Researcher: The target is a helix-turn-helix transcriptional regulator from Alteromonas, and its helices and loops mix charged side chains with greasy ones. How can a nanobody cover such a surface without burying a charge that has no partner?

The target sequence is MQSLSHPPHPGQYFQDKYLFKGKATLTELASAMSISTTLALEFSHGLLDVDYPKAVALGRYTKTSPTFWLALQREYDEHIADFIKQVESFRPEEVVQLHNVA

The starting nanobody is QVQLVESGGGLVQAGDSLRLSCAASGRALGQGIMGWFRQALGKEREFVAVITYRIGKTYYTDSVKGRFTISRDNAKNTVYLQMNSLKPEDTAVYYCARLGPYDFRQLLGPNGYAYWGQGTQVTVSS

Predicted starting complex, target first:
């Protein structure tokens, strides 16, 4: 829950729950979404966002609702927006070590 | 395959303007959180500006606020950095970068960015 500190991108969710679990392959995902395997790989890395057509395709393939995938995308987007809004509200001296530095 | 390519750097005088461009080779790469970083000789790469894709939010390091503007043209899959009122201390190699998906709270530092361009040199003479 809080250990991840933010919701995953829908593509990362798919990677974790389907690809890494052996429930899907990149070739199958590409076919299901009618995209190239390059774009399917990019999706699984969180580089391709989910819009309505992609949510329908993912839902059909995974036997889930399209709304589920759209909600994952919305939650990811909202957390980014909230973070930037918080950073914008800090004074310069208060923006201290917000990035992960070892 | 998937690349970010910066252009628009050069040698200018203090007070001049430059516009840097960052072209993403794939639509997916250009549809995310994009940032500009810079690295002066002998220094670490530092954050300059960031723009989000879906919400259009921007954020700038203090030393460039009011002088630099980050923007994007989705039709061209390109992000820009308009640099006005340039100072000698702005001299650096400027890098375009695309945030990785794993922890957006790292968007203000280089460690959160998964894809990088090769850089373009900006030199501002006094």
């Amino acid at each position: 829950m809080q250990s991840l500190s933010h919701p995953p991108h829908p593509g990362q969710y798919f990677q974790d729950k389907y690809l890494f679990k052996g429930k899907a392959t990149l070739t199958e995902l590409a076919s299901a979404m009618s995209i190239s395997t390059t774009l399917a790989l990019e999706f699984s890395h969180g580089l391709l966002d989910v819009d309505y057509p992609k949510a329908v395709a993912l839902g059909r393939y995974t036997k889930t609702s399209p709304t589920f995938w759209l909600a994952l995308q919305r939650e990811y987007d909202e957390h980014i927006a909230d973070f930037i809004k918080q950073v914008e509200s800090f004074r310069p001296e208060e923006v201290v070590q917000l990035h992960n530095v070892a | 395959q998937v690349q970010l390519v910066e252009s628009g750097g050069g040698l200018v005088q203090a007070g001049d303007s430059l516009r840097l461009s960052c072209a993403a080779s794939g639509r997916a790469l250009g549809q995310g959180i994009m940032g500009w970083f810079r690295q002066a000789l002998g220094k670490e790469r530092e954050f300059v500006a960031v723009i989000t894709y879906r919400i259009g939010k921007t954020y700038y390091t203090d030393s460039v606020k009011g002088r630099f503007t980050i923007s994007r043209d989705n039709a061209k899959n390109t992000v820009y950095l308009q640099m006005n009122s340039l100072k000698p201390e702005d001299t650096a190699v400027y890098y375009c970068a695309r945030l990785g998906p794993y922890d957006f709270r790292q968007l203000l530092g280089p460690n959160g960015y998964a894809y990088w361009g090769q850089g373009t040199q900006v030199t501002v003479s006094s």

Modeller: All structures and binding outcomes here are computed, with no experimental support. Numbering runs sequentially along each chain, not by an antibody scheme. Edits are always to the binder, and each variant is compared with the working design, the best so far.

Researcher: What does R98Y do in CDR3?

Modeller: The starting design has no reliable placement, so R98 has no known partners. The edit is predicted to impair binding. The variant's position is also uncertain, leaving no contacts to explain why.

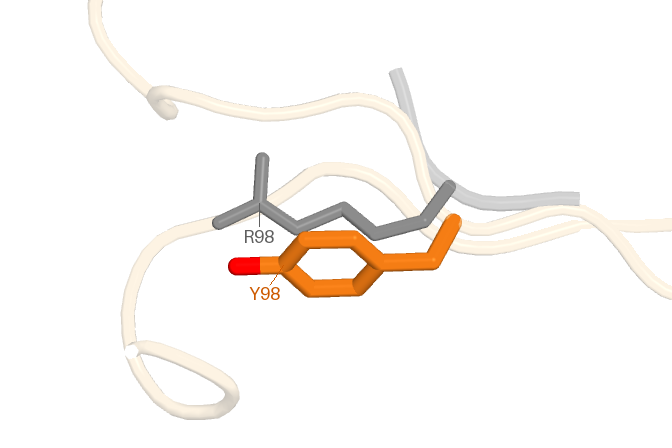
R98Y is shown with no target residue near enough to draw; close-ups colour old side chains gray, new ones orange and target residues blue. These views use one predicted model apiece and draw its polar contacts as dashes; the text goes by what most predictions agree on, which may be fewer bonds.

Researcher: And reversing a CDR2 charge with R54D?

Modeller: R54 likewise has no assignable contacts. The reversal is predicted to impair binding, and the docking stays unresolved.

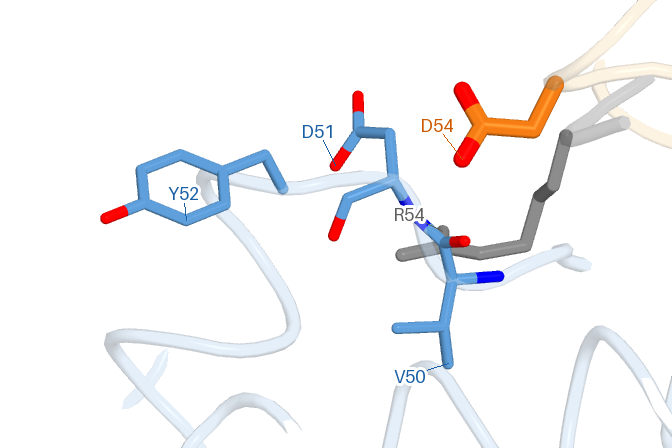
R54D is shown with target V50, D51 and Y52.

Researcher: What about R54G/R105S/N111Q, across CDR2 and CDR3?

Modeller: None of the old residues has a defined partner. Together the edits are predicted to impair binding. Two positive charges go, but without a dependable complex I cannot blame either.

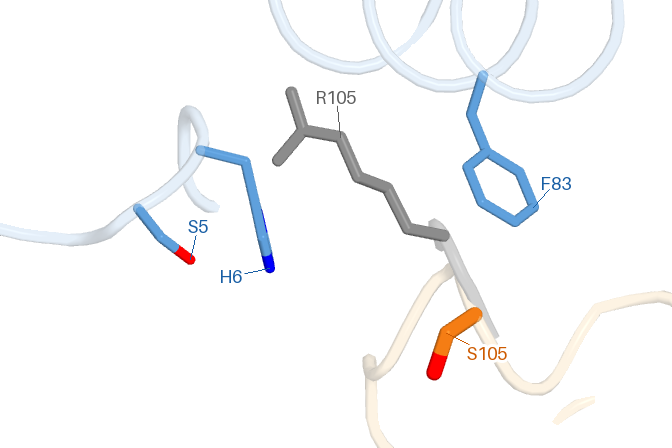
R105S is shown with target S5, H6 and F83.

Researcher: Suppose everything falls in CDR2, as in R54G/I55A/K57R?

Modeller: What those residues touch is unknown. Again the prediction is impaired binding, with no settled arrangement to interpret.

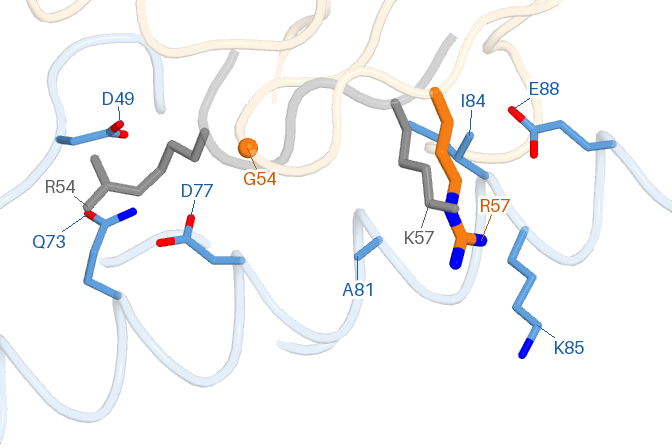
K57R and R54G are shown with target residues including D49, D77, A81 and E88.

Researcher: How does R105F/Q106D/L108Q fare?

Modeller: These CDR3 positions have no established contacts either. Adding a ring and an acid while removing a leucine is predicted to impair binding. The binder remains unplaced, and the effects cannot be separated.

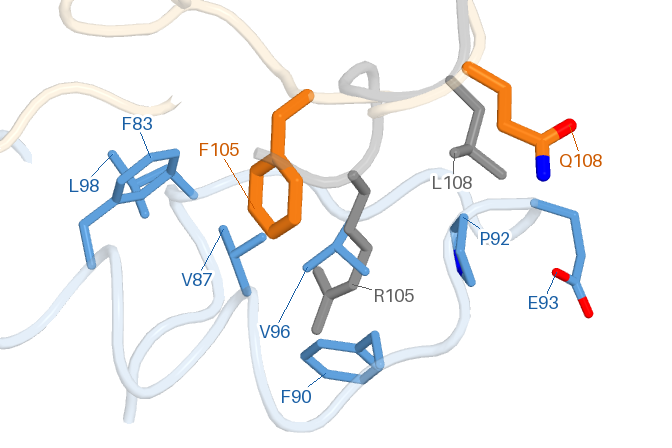
R105F and L108Q are shown with target residues including F83, V87, P92 and L98.

Researcher: And R54L/F104T/R105I?

Modeller: This swaps two arginines for hydrophobic residues and removes a ring, all without known partners. It is predicted to impair binding and yields no trustworthy interface. The starting sequence is still the working design.

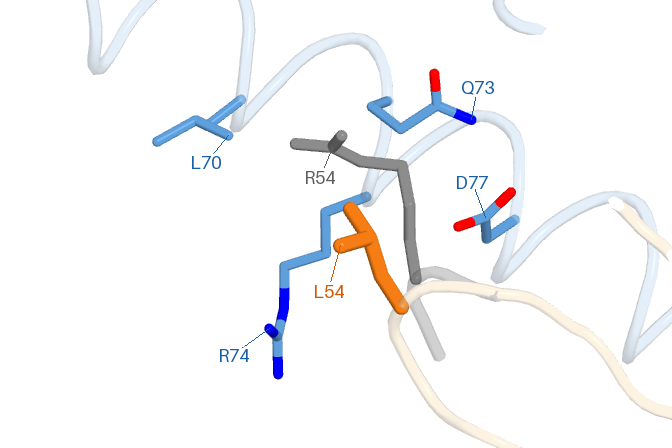
R54L is shown with target L70, Q73, R74 and D77.

Researcher: What happens with G109W in CDR3?

Modeller: G109 has no side chain and no defined contacts. Tryptophan is predicted to improve binding, and this variant becomes the working design. There is now a credible complex, with W109 resting on target V95, L98 and H99 and hydrogen bonding to H99. The large indole probably gives the loop a hydrophobic foothold near the target's C-terminus.

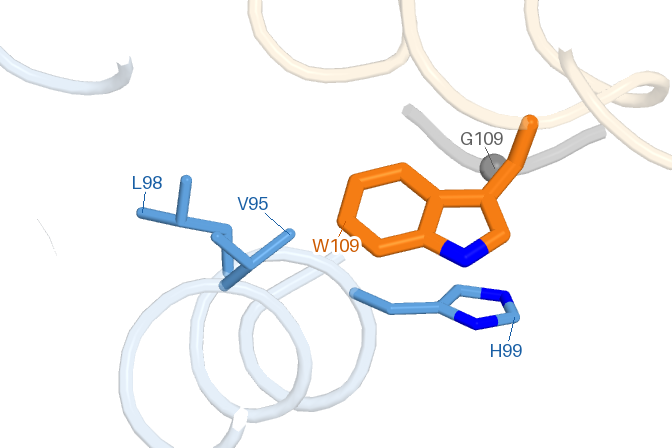
G109W is shown with target V95, L98 and H99.

Researcher: Next door, what about L108K?

Modeller: L108 only grazes target V87 and V95. Lysine is predicted to impair binding severely, so leucine stays. The variant loses its reliable placement, perhaps because a charge beside those valines gives up water and gets no partner in return.

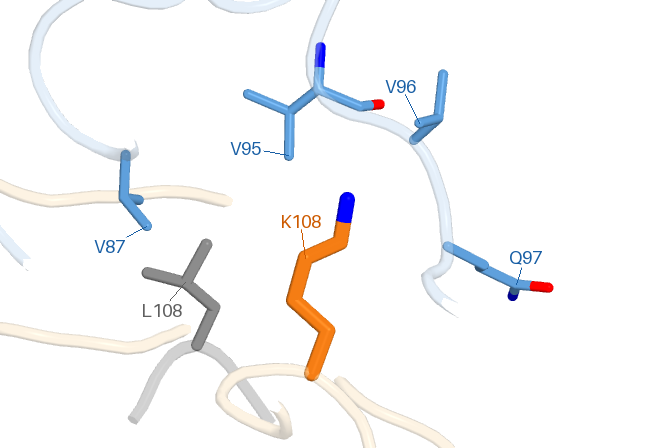
L108K is shown with target V87, V95, V96 and Q97.

Researcher: What does removing a CDR3 ring with Y102G do?

Modeller: Y102 makes only glancing contact with target H6. The edit is predicted to improve binding and is kept. G102 brushes target Q12, while the backbone of binder P101 loses its hydrogen bond to Q12. Those contacts do not explain the gain, though glycine may let the loop bend more comfortably.

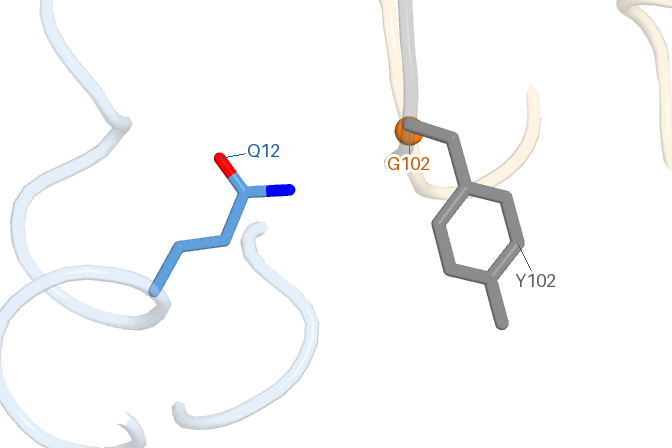
Y102G is shown with target Q12.

Researcher: Back in CDR2, how about K57Y?

Modeller: K57 lies against target I84. Tyrosine is predicted to impair binding, so it is not carried forward. Yet Y57 touches target A81, I84 and K85 and hydrogen bonds to K85, while binder R54 loses contact with target Q73. More local contact need not mean a better interface. Possibly a flexible, positive side chain suits this acid-rich helix better.

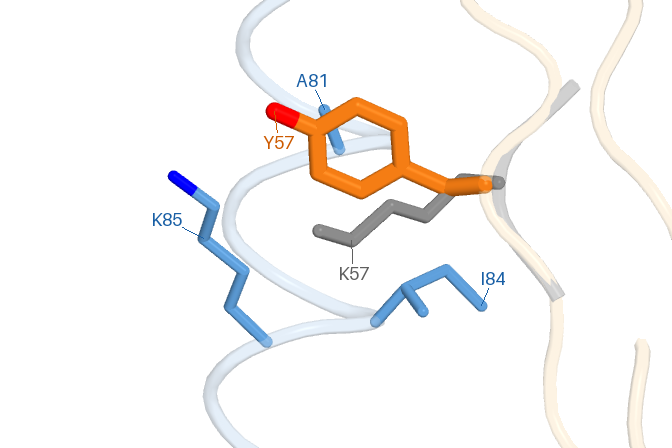
K57Y is shown with target A81, I84 and K85.

Researcher: And trimming CDR1 with I33V?

Modeller: I33 sits against target I80. The smaller residue is predicted to improve binding and joins the working design. V33 still meets I80, and the differences appear elsewhere. Binder I55 gains target D77 and E78, and binder K57 gains K85, while binder R54 and F104 lose Q73 and Y76 respectively. Removing a methyl group may let CDR2 settle closer to the helix.

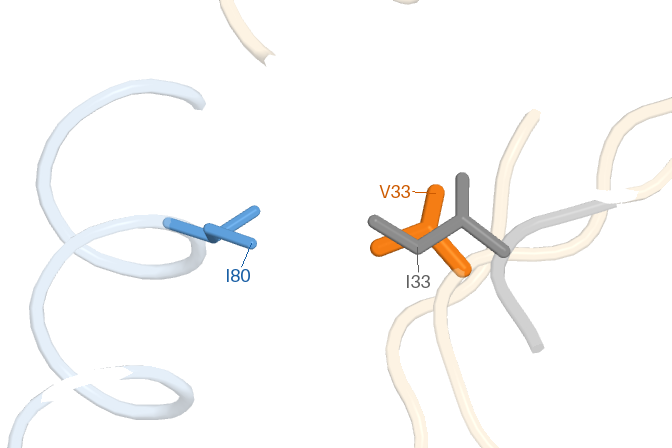
I33V is shown with target I80.

Researcher: What comes of G100R/L108F/Y115M, all in CDR3?

Modeller: Beforehand, G100 skims target L47, L108 skims V87 and V95, and Y115 rests on L47. The set is predicted to improve binding, and all three are kept. F108 lies against target V87, V95 and L98, whereas R100 only brushes L47 and Y76, and M115 only L47.

Elsewhere, binder R98 gains a hydrogen bond to the target's G46 backbone, and binder T52 reaches A81. Binder P101 trades target H45 for Q12, and binder Q106 lets go of target N100. Fuller hydrophobic packing by F108 is a plausible reason, but no variant isolates it.

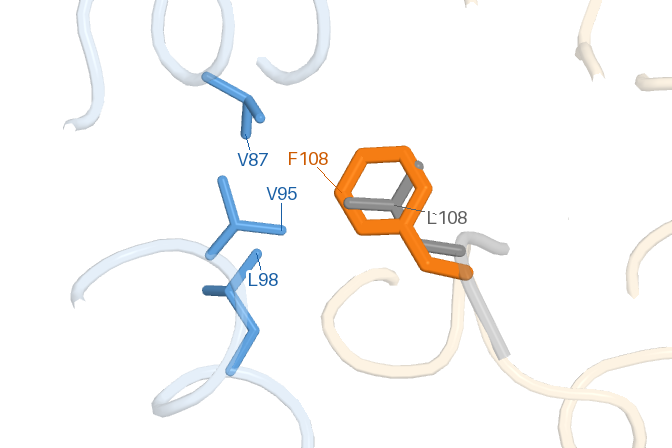
L108F is shown with target V87, V95 and L98.

Researcher: What does R98Y do in this background?

Modeller: Here R98 hydrogen bonds to the backbone of target G46 and L47, leans on L47 and forms a salt bridge with D49. The edit is predicted to impair binding sharply, so arginine stays. The variant can no longer be placed with confidence. Tyrosine presumably cannot replace a group that both donates several hydrogen bonds and pairs with an acid.

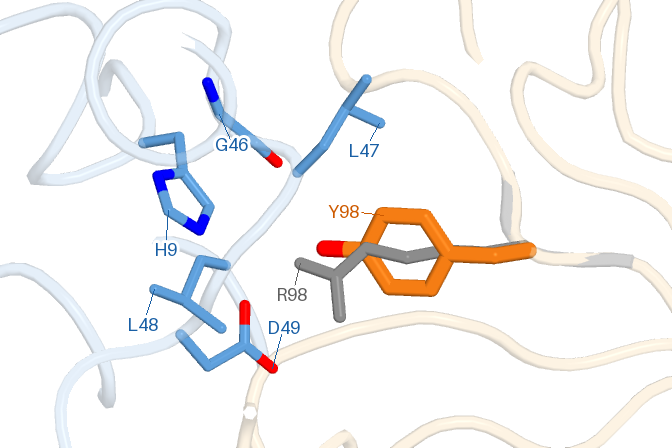
R98Y is shown with target H9, G46, L47, L48 and D49.

Researcher: How about K57R/Y59L/R105T?

Modeller: In CDR2, K57 contacts target A81, I84 and K85 and forms a salt bridge with E88, while Y59 covers I84, V87 and E88. In CDR3, R105 lies on target L98 and V101. The combination is predicted to improve binding and becomes the working design.

R57 keeps the packing but exchanges the salt bridge for a hydrogen bond to the A81 backbone. L59 retains I84 and E88, and T105 meets V96 and L98. Binder A28 and R54 gain target D49, and binder L99 gains I80, although F108 loses V87, and both F108 and W109 lose L98. Removing a charge from beside hydrophobic residues at 105 may help, but the credit belongs to the set.

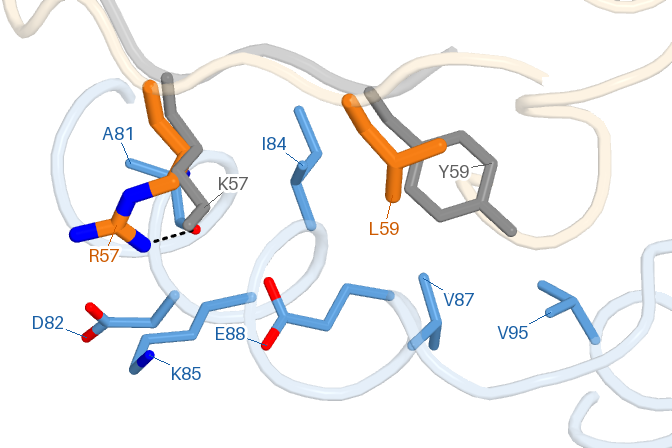
K57R and Y59L are shown with target residues including A81, I84, K85 and E88.

Researcher: And L107N in CDR3?

Modeller: L107 nestles against target I84. A large impairment of binding is predicted, and leucine stays. The variant has no dependable docking. Asparagine is similar in size, so the likely cost is a polar amide facing a hydrocarbon surface.

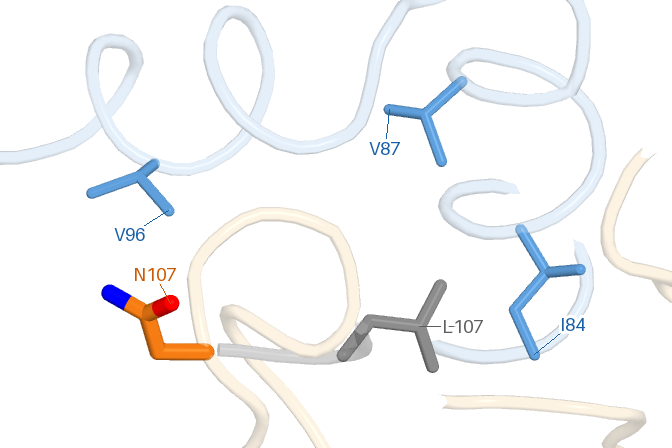
L107N is shown with target I84, V87 and V96.

Researcher: What about P101Q in the same loop?

Modeller: P101 touches target Q12, G46 and Y76. Glutamine is predicted to leave binding about the same, and the working design keeps proline. Q101 holds Q12 and Y76 and exchanges G46 for H9, which suggests that proline's rigidity is not essential here.

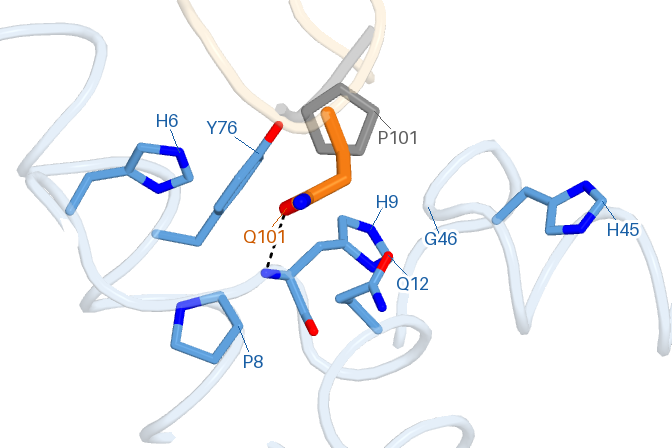
P101Q is shown with target residues including H9, Q12, G46 and Y76.

Researcher: Which design is best overall?

Modeller: The one carrying I33V/K57R/Y59L/G100R/Y102G/R105T/L108F/G109W/Y115M. Its modelled interface is confident, and it is predicted to bind far better than the start.

Its sequence is QVQLVESGGGLVQAGDSLRLSCAASGRALGQGVMGWFRQALGKEREFVAVITYRIGRTLYTDSVKGRFTISRDNAKNTVYLQMNSLKPEDTAVYYCARLRPGDFTQLFWPNGYAMWGQGTQVTVSS

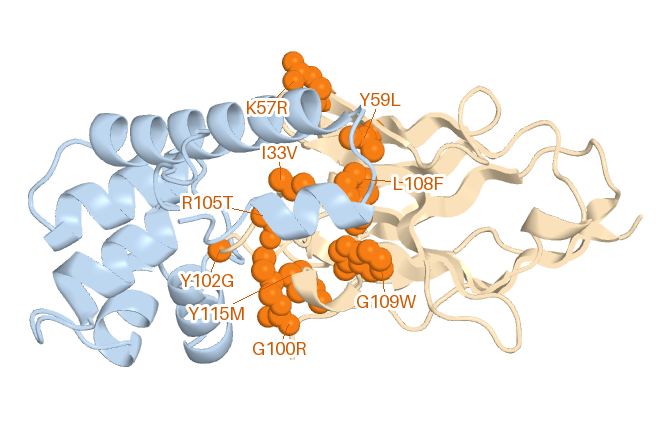
The final complex shows the target in pale blue, the binder in pale orange and side chains that differ from the start as orange spheres.

Researcher: So what does this target want from a binder?

Modeller: The predictions favor hydrophobic cover for its helices and C-terminal stretch. Binder L107 sits on target I84, F108 and W109 cover P92, V95 and V96 between them, and F104 lies among H6, Y76, H79, I80 and F83. Single edits support leucine at 107 and tryptophan at 109, while the case for F104 rests mainly on its contacts.

They also favor arginines facing the target's acids. Binder R98 pairs with D49 and grips the neighbouring backbone, with the strongest support from a single edit. Binder R54 pairs with D49 and D77, and R27 with D51. Valine suits binder position 33, glycine suits 102, and 101 tolerates glutamine. The edits to avoid, by these predictions, are tyrosine at 98 or 57, an acid at 54, and polar or charged replacements for the hydrophobic residues at 107 and 108.